# Binder mutations at the interface with ribosomal protein uL10

The target is the bacterial large ribosomal subunit protein uL10.

Target sequence: MDRRTKEQVAVELHEKVKSFKLAVLANFSGMGVAKMTTLRNDLRKSNAELKVVKNTLLRIASRDTSLEALQDDFKGPLALILGYGDPVEPSKILSDFAKKNAELELKIGMLSDKVITVEQLSALAELPSREILLAKLLSVMVGVQTQLVNVLSAVPRGLVQVLDGYRAKKEESN

Starting minibinder sequence: NHLLRKHARRLRRAERRAFRAAERRFRRWMRIVRRETGGDPDAIRQLQHNHSNDQFALELKFAMMFEELMEMFQ

Predicted starting complex, target first:
Amino acid sequence: MDRRTKEQVAVELHEKVKSFKLAVLANFSGMGVAKMTTLRNDLRKSNAELKVVKNTLLRIASRDTSLEALQDDFKGPLALILGYGDPVEPSKILSDFAKKNAELELKIGMLSDKVITVEQLSALAELPSREILLAKLLSVMVGVQTQLVNVLSAVPRGLVQVLDGYRAKKEESN
Amino acid sequence: NHLLRKHARRLRRAERRAFRAAERRFRRWMRIVRRETGGDPDAIRQLQHNHSNDQFALELKFAMMFEELMEMFQ
């Protein structure tokens, strides 16, 4: 890739990095072309894209943007996933894909200007739909208070997960 | 806008209630975990971690609802 082409790619990437709502850095070592194509197609449906970019080019393109906060994580073979719309859908796609495919390792993410962990990305992926949130907003506006615990307690790993983890650990010790 | 301020105040109150309910649940679950696991440090850390993620999800849900409210009155 000659210098003019690299400069053009860096400028185009810089414009995208200025406008994201969700950014995720992921390692994809050992992922086949078929799986990568599937992931790219799924992300495109959620107004997101996956880009494989050399780290030096990513450092250049991220300068003077919020993504610069992740510069210490620009190491190794990375894919950059950028979501431009609702961040819930692409985070769910990434989280579900990584659970099914060990070749995809999510490293760190960014929600607008805030650095988020992989666990927070998983929590974002589990948010209720916009329609459910809008219904809760409307109930507050008319003064009908439902317990927001139902909206917020769609946490799939609460108390039971912690106790099951302990029981599994205790079983190994015996 | 008077109506906007009224609804924003109600939404903020609902937000405070949601965070308080989550905190009460966390304290209740922590007592159960300490009793059932004999205070196992790994179990305690996992529950604390889950609680931190729940608080992040709460912050995001209410931020989205406030954004919707502002759009209704633009």

All structures and binding outcomes here are computational predictions, not experimental measurements.

## The second helix and its contacts

With serine in place of Glu59 and glutamate in place of Met72, the binder's predicted binding is impaired relative to the starting design, which serves as the reference until a variant outperforms it. In the reference, Glu59 forms a salt bridge with target Lys114, and Met72 rests against target Leu137 and Met141. The variant cannot be placed reliably, but losing the bridge or putting a charge on a nonpolar patch could be responsible.

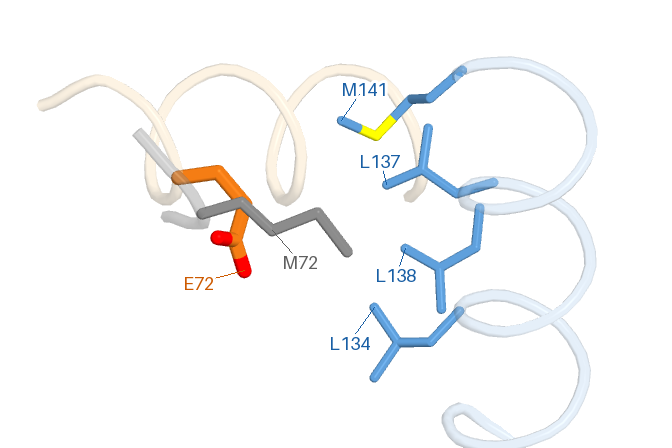
Glutamate in place of Met72 near target Leu137 and Met141, with the old side chain gray, the new one orange and target residues blue. These views use one predicted model apiece and draw its polar contacts as dashes; the discussion ignores those that don't recur across predictions.

With glutamine in place of Leu47 and proline in place of Leu60, binding is expected to be reduced. Leu47 ordinarily meets target Val162, while Leu60 sits among target Leu111, Leu124 and Leu127. No dependable complex emerges; proline may disrupt the helix, and glutamine may suit a nonpolar contact poorly.

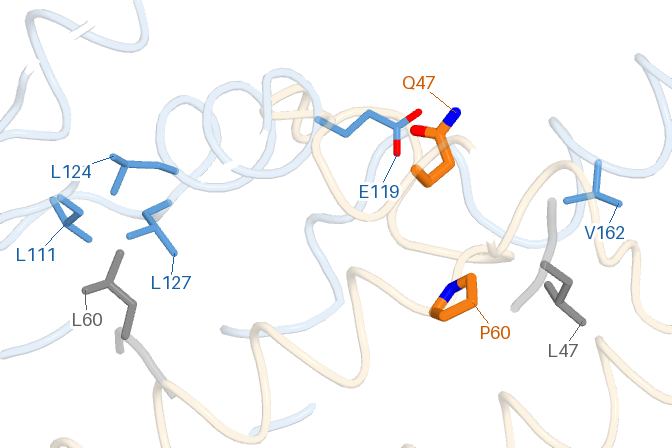
Proline in place of Leu60 and glutamine in place of Leu47, overlaid on the reference pose, with target Leu111, Leu124, Leu127 and Val162.

Methionine in place of Asp54 and glutamine in place of Phe56 are together computed to destabilize binding. Asp54 only grazes target Val155, whereas Phe56 lies against target Leu111, Ile116 and Gln120. Loss of the ring is a plausible cause, although the new contacts are uncertain.

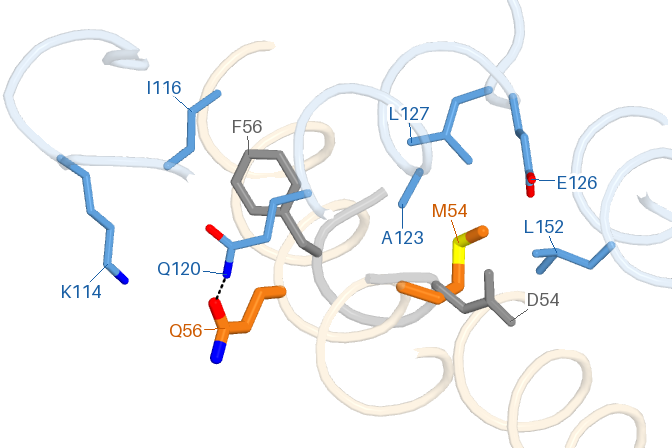
Methionine in place of Asp54 and glutamine in place of Phe56, with target Ile116, Gln120, Leu127 and Leu152.

For the variant with valine in place of Phe56 and arginine in place of Met72, modelled binding is impaired. Its position on the target is unresolved. Valine may be too short to reach target Ile116, and arginine brings a charge to where methionine covers target Leu137 and Met141.

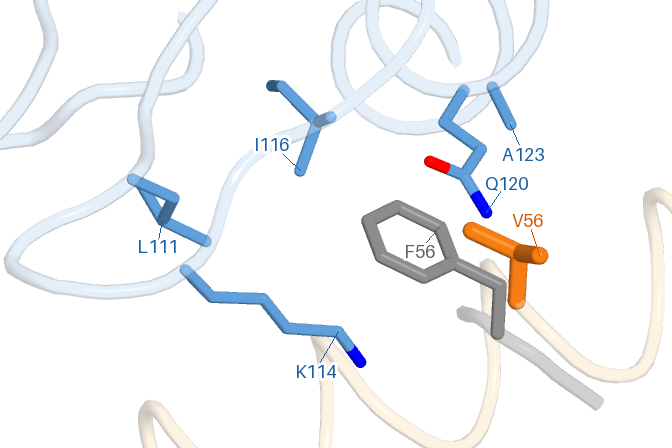
Valine in place of Phe56, with target Leu111, Ile116 and Gln120.

## Contacts across both helices

With leucine in place of Thr37 and isoleucine in place of Phe62, predicted binding is reduced. In the reference, Thr37 leans on target Tyr166, and Phe62 has no consistent partner. The variant gives no trustworthy pose, and these contacts do not explain the decline.

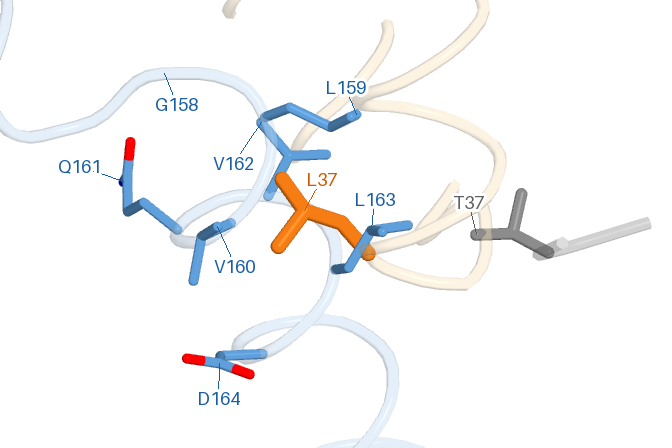
Leucine in place of Thr37, overlaid on the reference pose, with target Leu159, Val162 and Leu163.

Asparagine in place of His7, combined with phenylalanine in place of Leu47, is predicted to destabilize binding. The original residues touch target Met141 and Val162, respectively. With the new arrangement uncertain, one possible reading is that asparagine offers too little surface or that phenylalanine crowds a site suited to leucine.

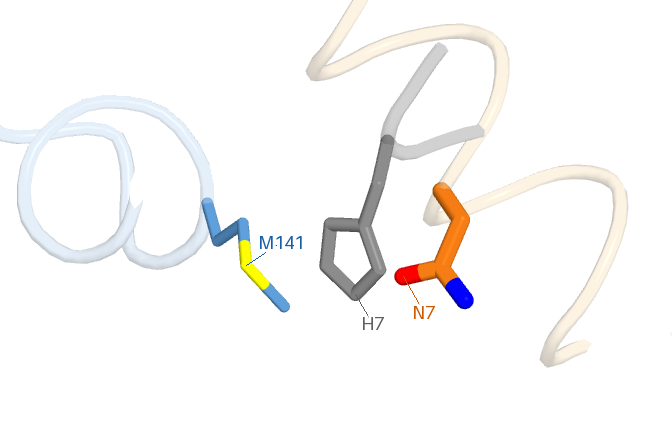
Asparagine in place of His7, overlaid on the reference pose beside target Met141.

For leucine in place of Ala43 and tryptophan in place of Met65, computed binding is impaired. Ala43 just brushes target Val162, and Met65 lies along target Lys136 and Leu137. Both mutations add bulk that may not fit, though there is no reliable structure to confirm this.

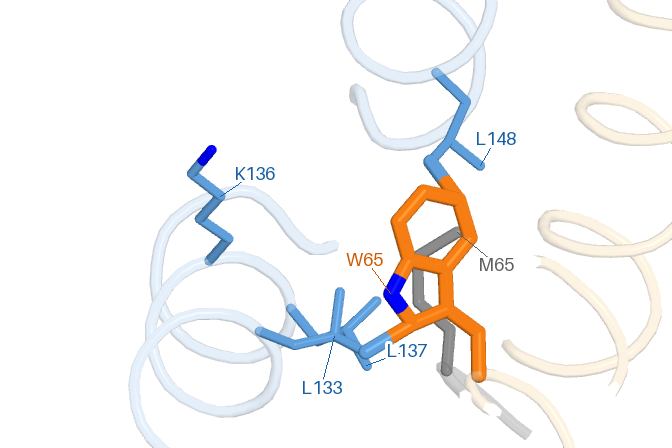
Tryptophan in place of Met65, with target Leu133, Lys136, Leu137 and Leu148.

With phenylalanine in place of both Gln46 and Ala57, binding is expected to weaken. Gln46 contacts target Val162, and Ala57 lightly touches target Leu127. The variant's placement is unclear, but rigid rings could prevent the helix from seating closely.

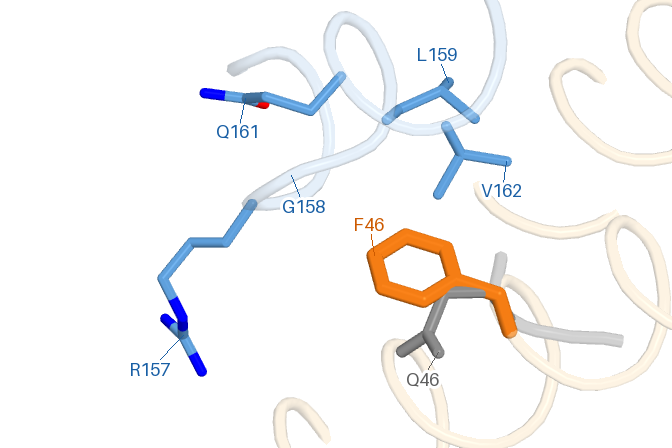
Phenylalanine in place of Gln46, with target Gly158, Gln161 and Val162.

Histidine in place of Trp29 and tyrosine in place of Phe62 are together roughly neutral for predicted binding, and the starting design remains the reference. Trp29 covers target Gly158 and Leu159; histidine meets Pro156 and Leu159, suggesting that a smaller ring can serve here. Tyr62 makes marginal contact with target Lys136, while binder Asn50 loses its hydrogen bond to target Gln161.

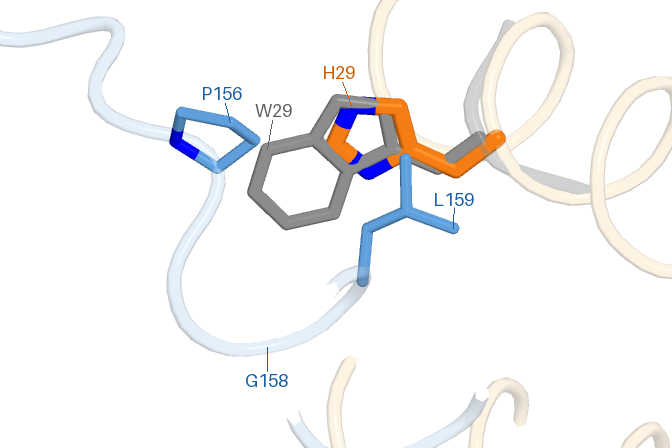
Histidine in place of Trp29, with target Pro156, Gly158 and Leu159.

The variant with leucine in place of Arg10 and tyrosine in place of Phe56 has impaired predicted binding and no well-defined pose. A leucine side chain cannot reproduce the hydrogen bond from Arg10 to the backbone of target Met141. Tyrosine keeps the ring but may introduce a hydroxyl near target Leu111 and Ile116, so either mutation could contribute.

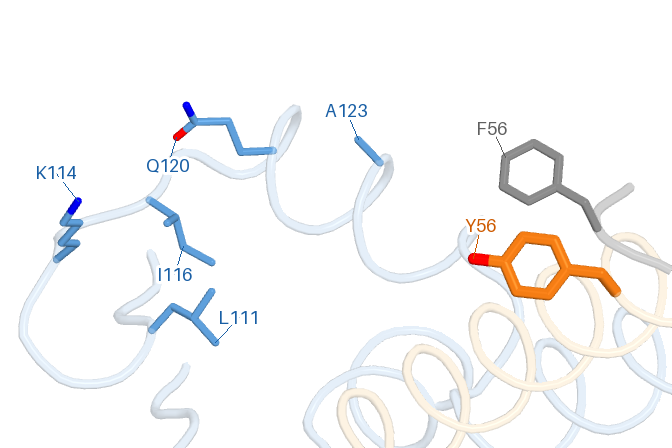
Tyrosine in place of Phe56, with target Leu111, Ile116 and Gln120.

## The patch around target Leu127

With valine in place of Leu60 and leucine in place of Lys61, predicted binding is greatly enhanced, and this variant becomes the reference. Val60 retains the contacts with target Leu111, Leu124 and Leu127. Lys61 lies among target Leu127, Pro128, Leu133 and Leu152, whereas Leu61 meets Pro128 and Val151.

Elsewhere, binder Arg10 gains contact with target Gly143, binder Ala21 reaches target Val149, and binder Asn50 hydrogen bonds to the backbone of target Gly158. Burying a charge among nonpolar residues is costly, so removing the lysine is a plausible benefit, but neither mutation is tested alone.

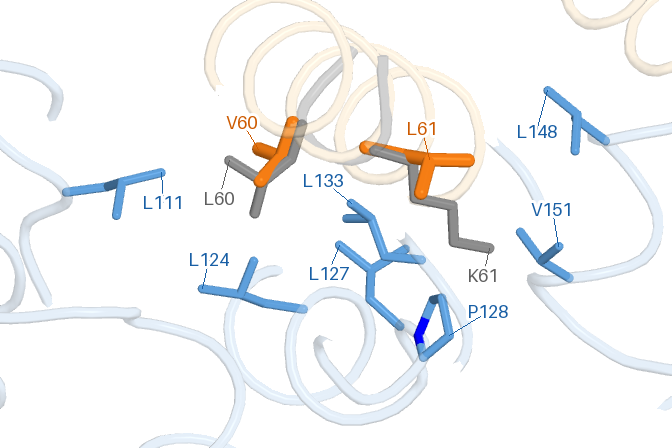
Leucine in place of Lys61 and valine in place of Leu60, with target Leu111, Leu124, Leu127, Pro128 and Val151.

## The turn between the helices

Alanine in place of Asp40 and threonine in place of Asp42 are computed to destabilize binding severely. Both aspartates form salt bridges with target Lys169, and Asp40 also touches target Tyr166. The variant cannot be positioned with confidence, which suggests that the acidic pair helps anchor this end of the binder.

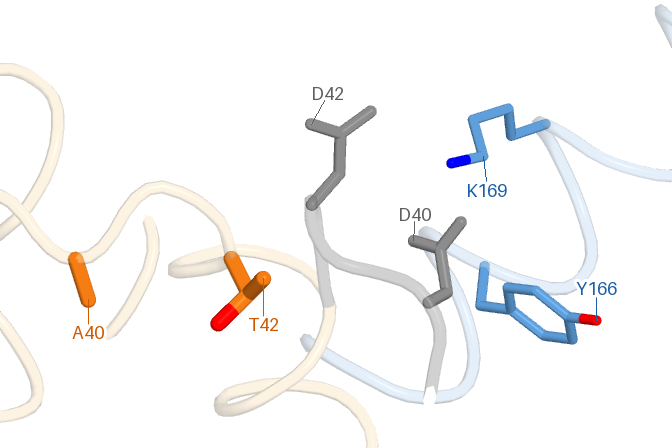
Alanine in place of Asp40 and threonine in place of Asp42, overlaid on the reference pose, with target Tyr166 and Lys169.

## The surfaces around target Met141 and Gln120

For tyrosine in place of Leu11 and valine in place of Met72, modelled binding is greatly impaired. Leu11 nestles against target Leu137 and Val140, but tyrosine only skims Val140. Val72 fails to keep methionine's hold on target Leu137 and Met141.

Binder Phe56 and Leu61 gain contacts, while others disappear, including a backbone hydrogen bond between binder Thr37 and target Tyr166. The gains apparently cannot offset poorer coverage around target Leu137.

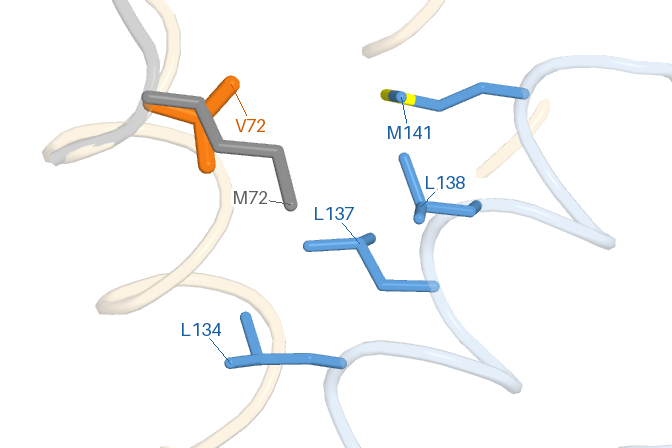
Valine in place of Met72, with target Leu134, Leu137, Leu138 and Met141.

With tyrosine in place of His7 and leucine in place of Asn53, binding is predicted to be enhanced, and both mutations enter the reference. Tyr7 stays against target Met141, although without histidine's hydrogen bond to its backbone. Asn53 scarcely reaches target Glu119, Gln120 and Ala123, whereas leucine settles against Glu119, Gln120 and Arg157, probably using the nonpolar stems of these side chains.

Target Arg157 also gains a contact with binder Asn50 and a salt bridge with binder Asp54. These additions may outweigh losses such as the backbone hydrogen bond between binder Thr37 and target Tyr166, though each mutation's share is unknown.

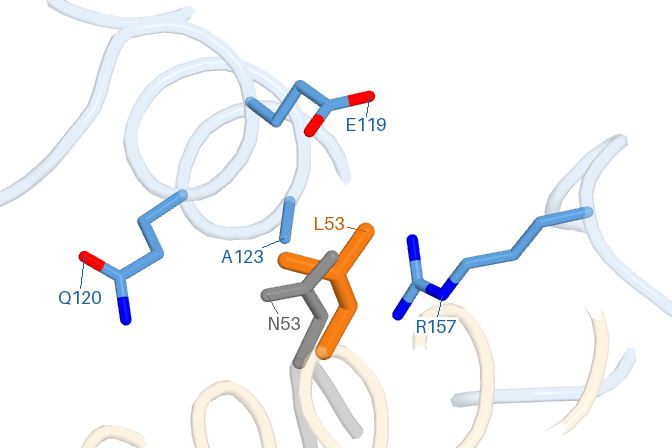
Leucine in place of Asn53, with target Glu119, Gln120, Ala123 and Arg157.

Leucine in place of Ile32, together with histidine in place of Phe56, strongly destabilizes predicted binding, so neither is retained. Ile32 contacts target Leu159 and Phe56 contacts target Ile116 and Gln120, but neither replacement finds a lasting partner. The binder shifts, and its Asp54 loses the salt bridge to target Arg157. Altered branching at position 32 or a more polar ring at 56 may loosen the fit.

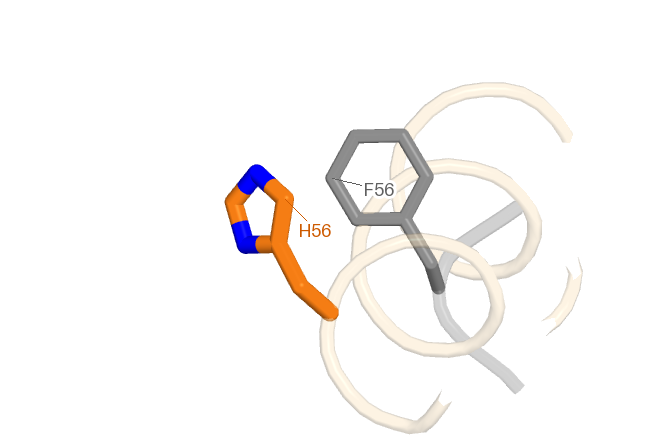
Histidine in place of Phe56, with the reference binder overlaid on the new pose and no target residue near enough to be drawn.

## What the interface favors

The best design carries tyrosine in place of His7, leucine in place of Asn53, valine in place of Leu60 and leucine in place of Lys61. Its predicted binding is far better than that of the starting design.

Final sequence: NHLLRKYARRLRRAERRAFRAAERRFRRWMRIVRRETGGDPDAIRQLQHNHSLDQFALEVLFAMMFEELMEMFQ

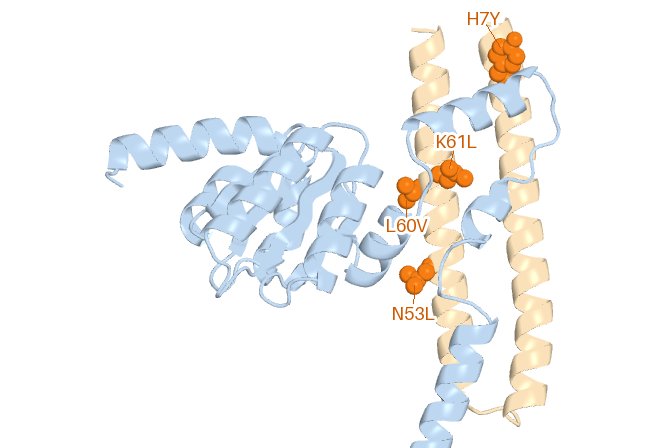
The final complex, with the target pale blue, the binder pale orange and side chains that differ from the start as orange spheres.

The predictions favor a mostly nonpolar binder face with closely matched side chain sizes. Aliphatic residues at binder positions 60 and 61 suit the patch around target Leu127 and Pro128, with Leu53 and Phe56 extending the contact toward target Gln120. Binder Tyr7, Leu11, Met65, Leu69 and Met72 cover the surface around target Leu137 and Met141. A ring at binder position 29, along with Ile32 and Leu47, serves the region of target Leu159 and Val162. Acidic binder residues complement the target's positive charges: Asp40 and Asp42 pair with Lys169, Asp54 with Arg157, and Glu59 with Lys114.

Because mutations come in pairs, advice on any single position is an inference. The predictions argue against charge at binder positions 61 and 72, a short side chain at 72, proline at 60, and removal of the acidic pair at the turn. They also disfavor replacing Phe56, even with another ring, or introducing bulky aromatic residues at positions 11, 46, 47, 57 and 65.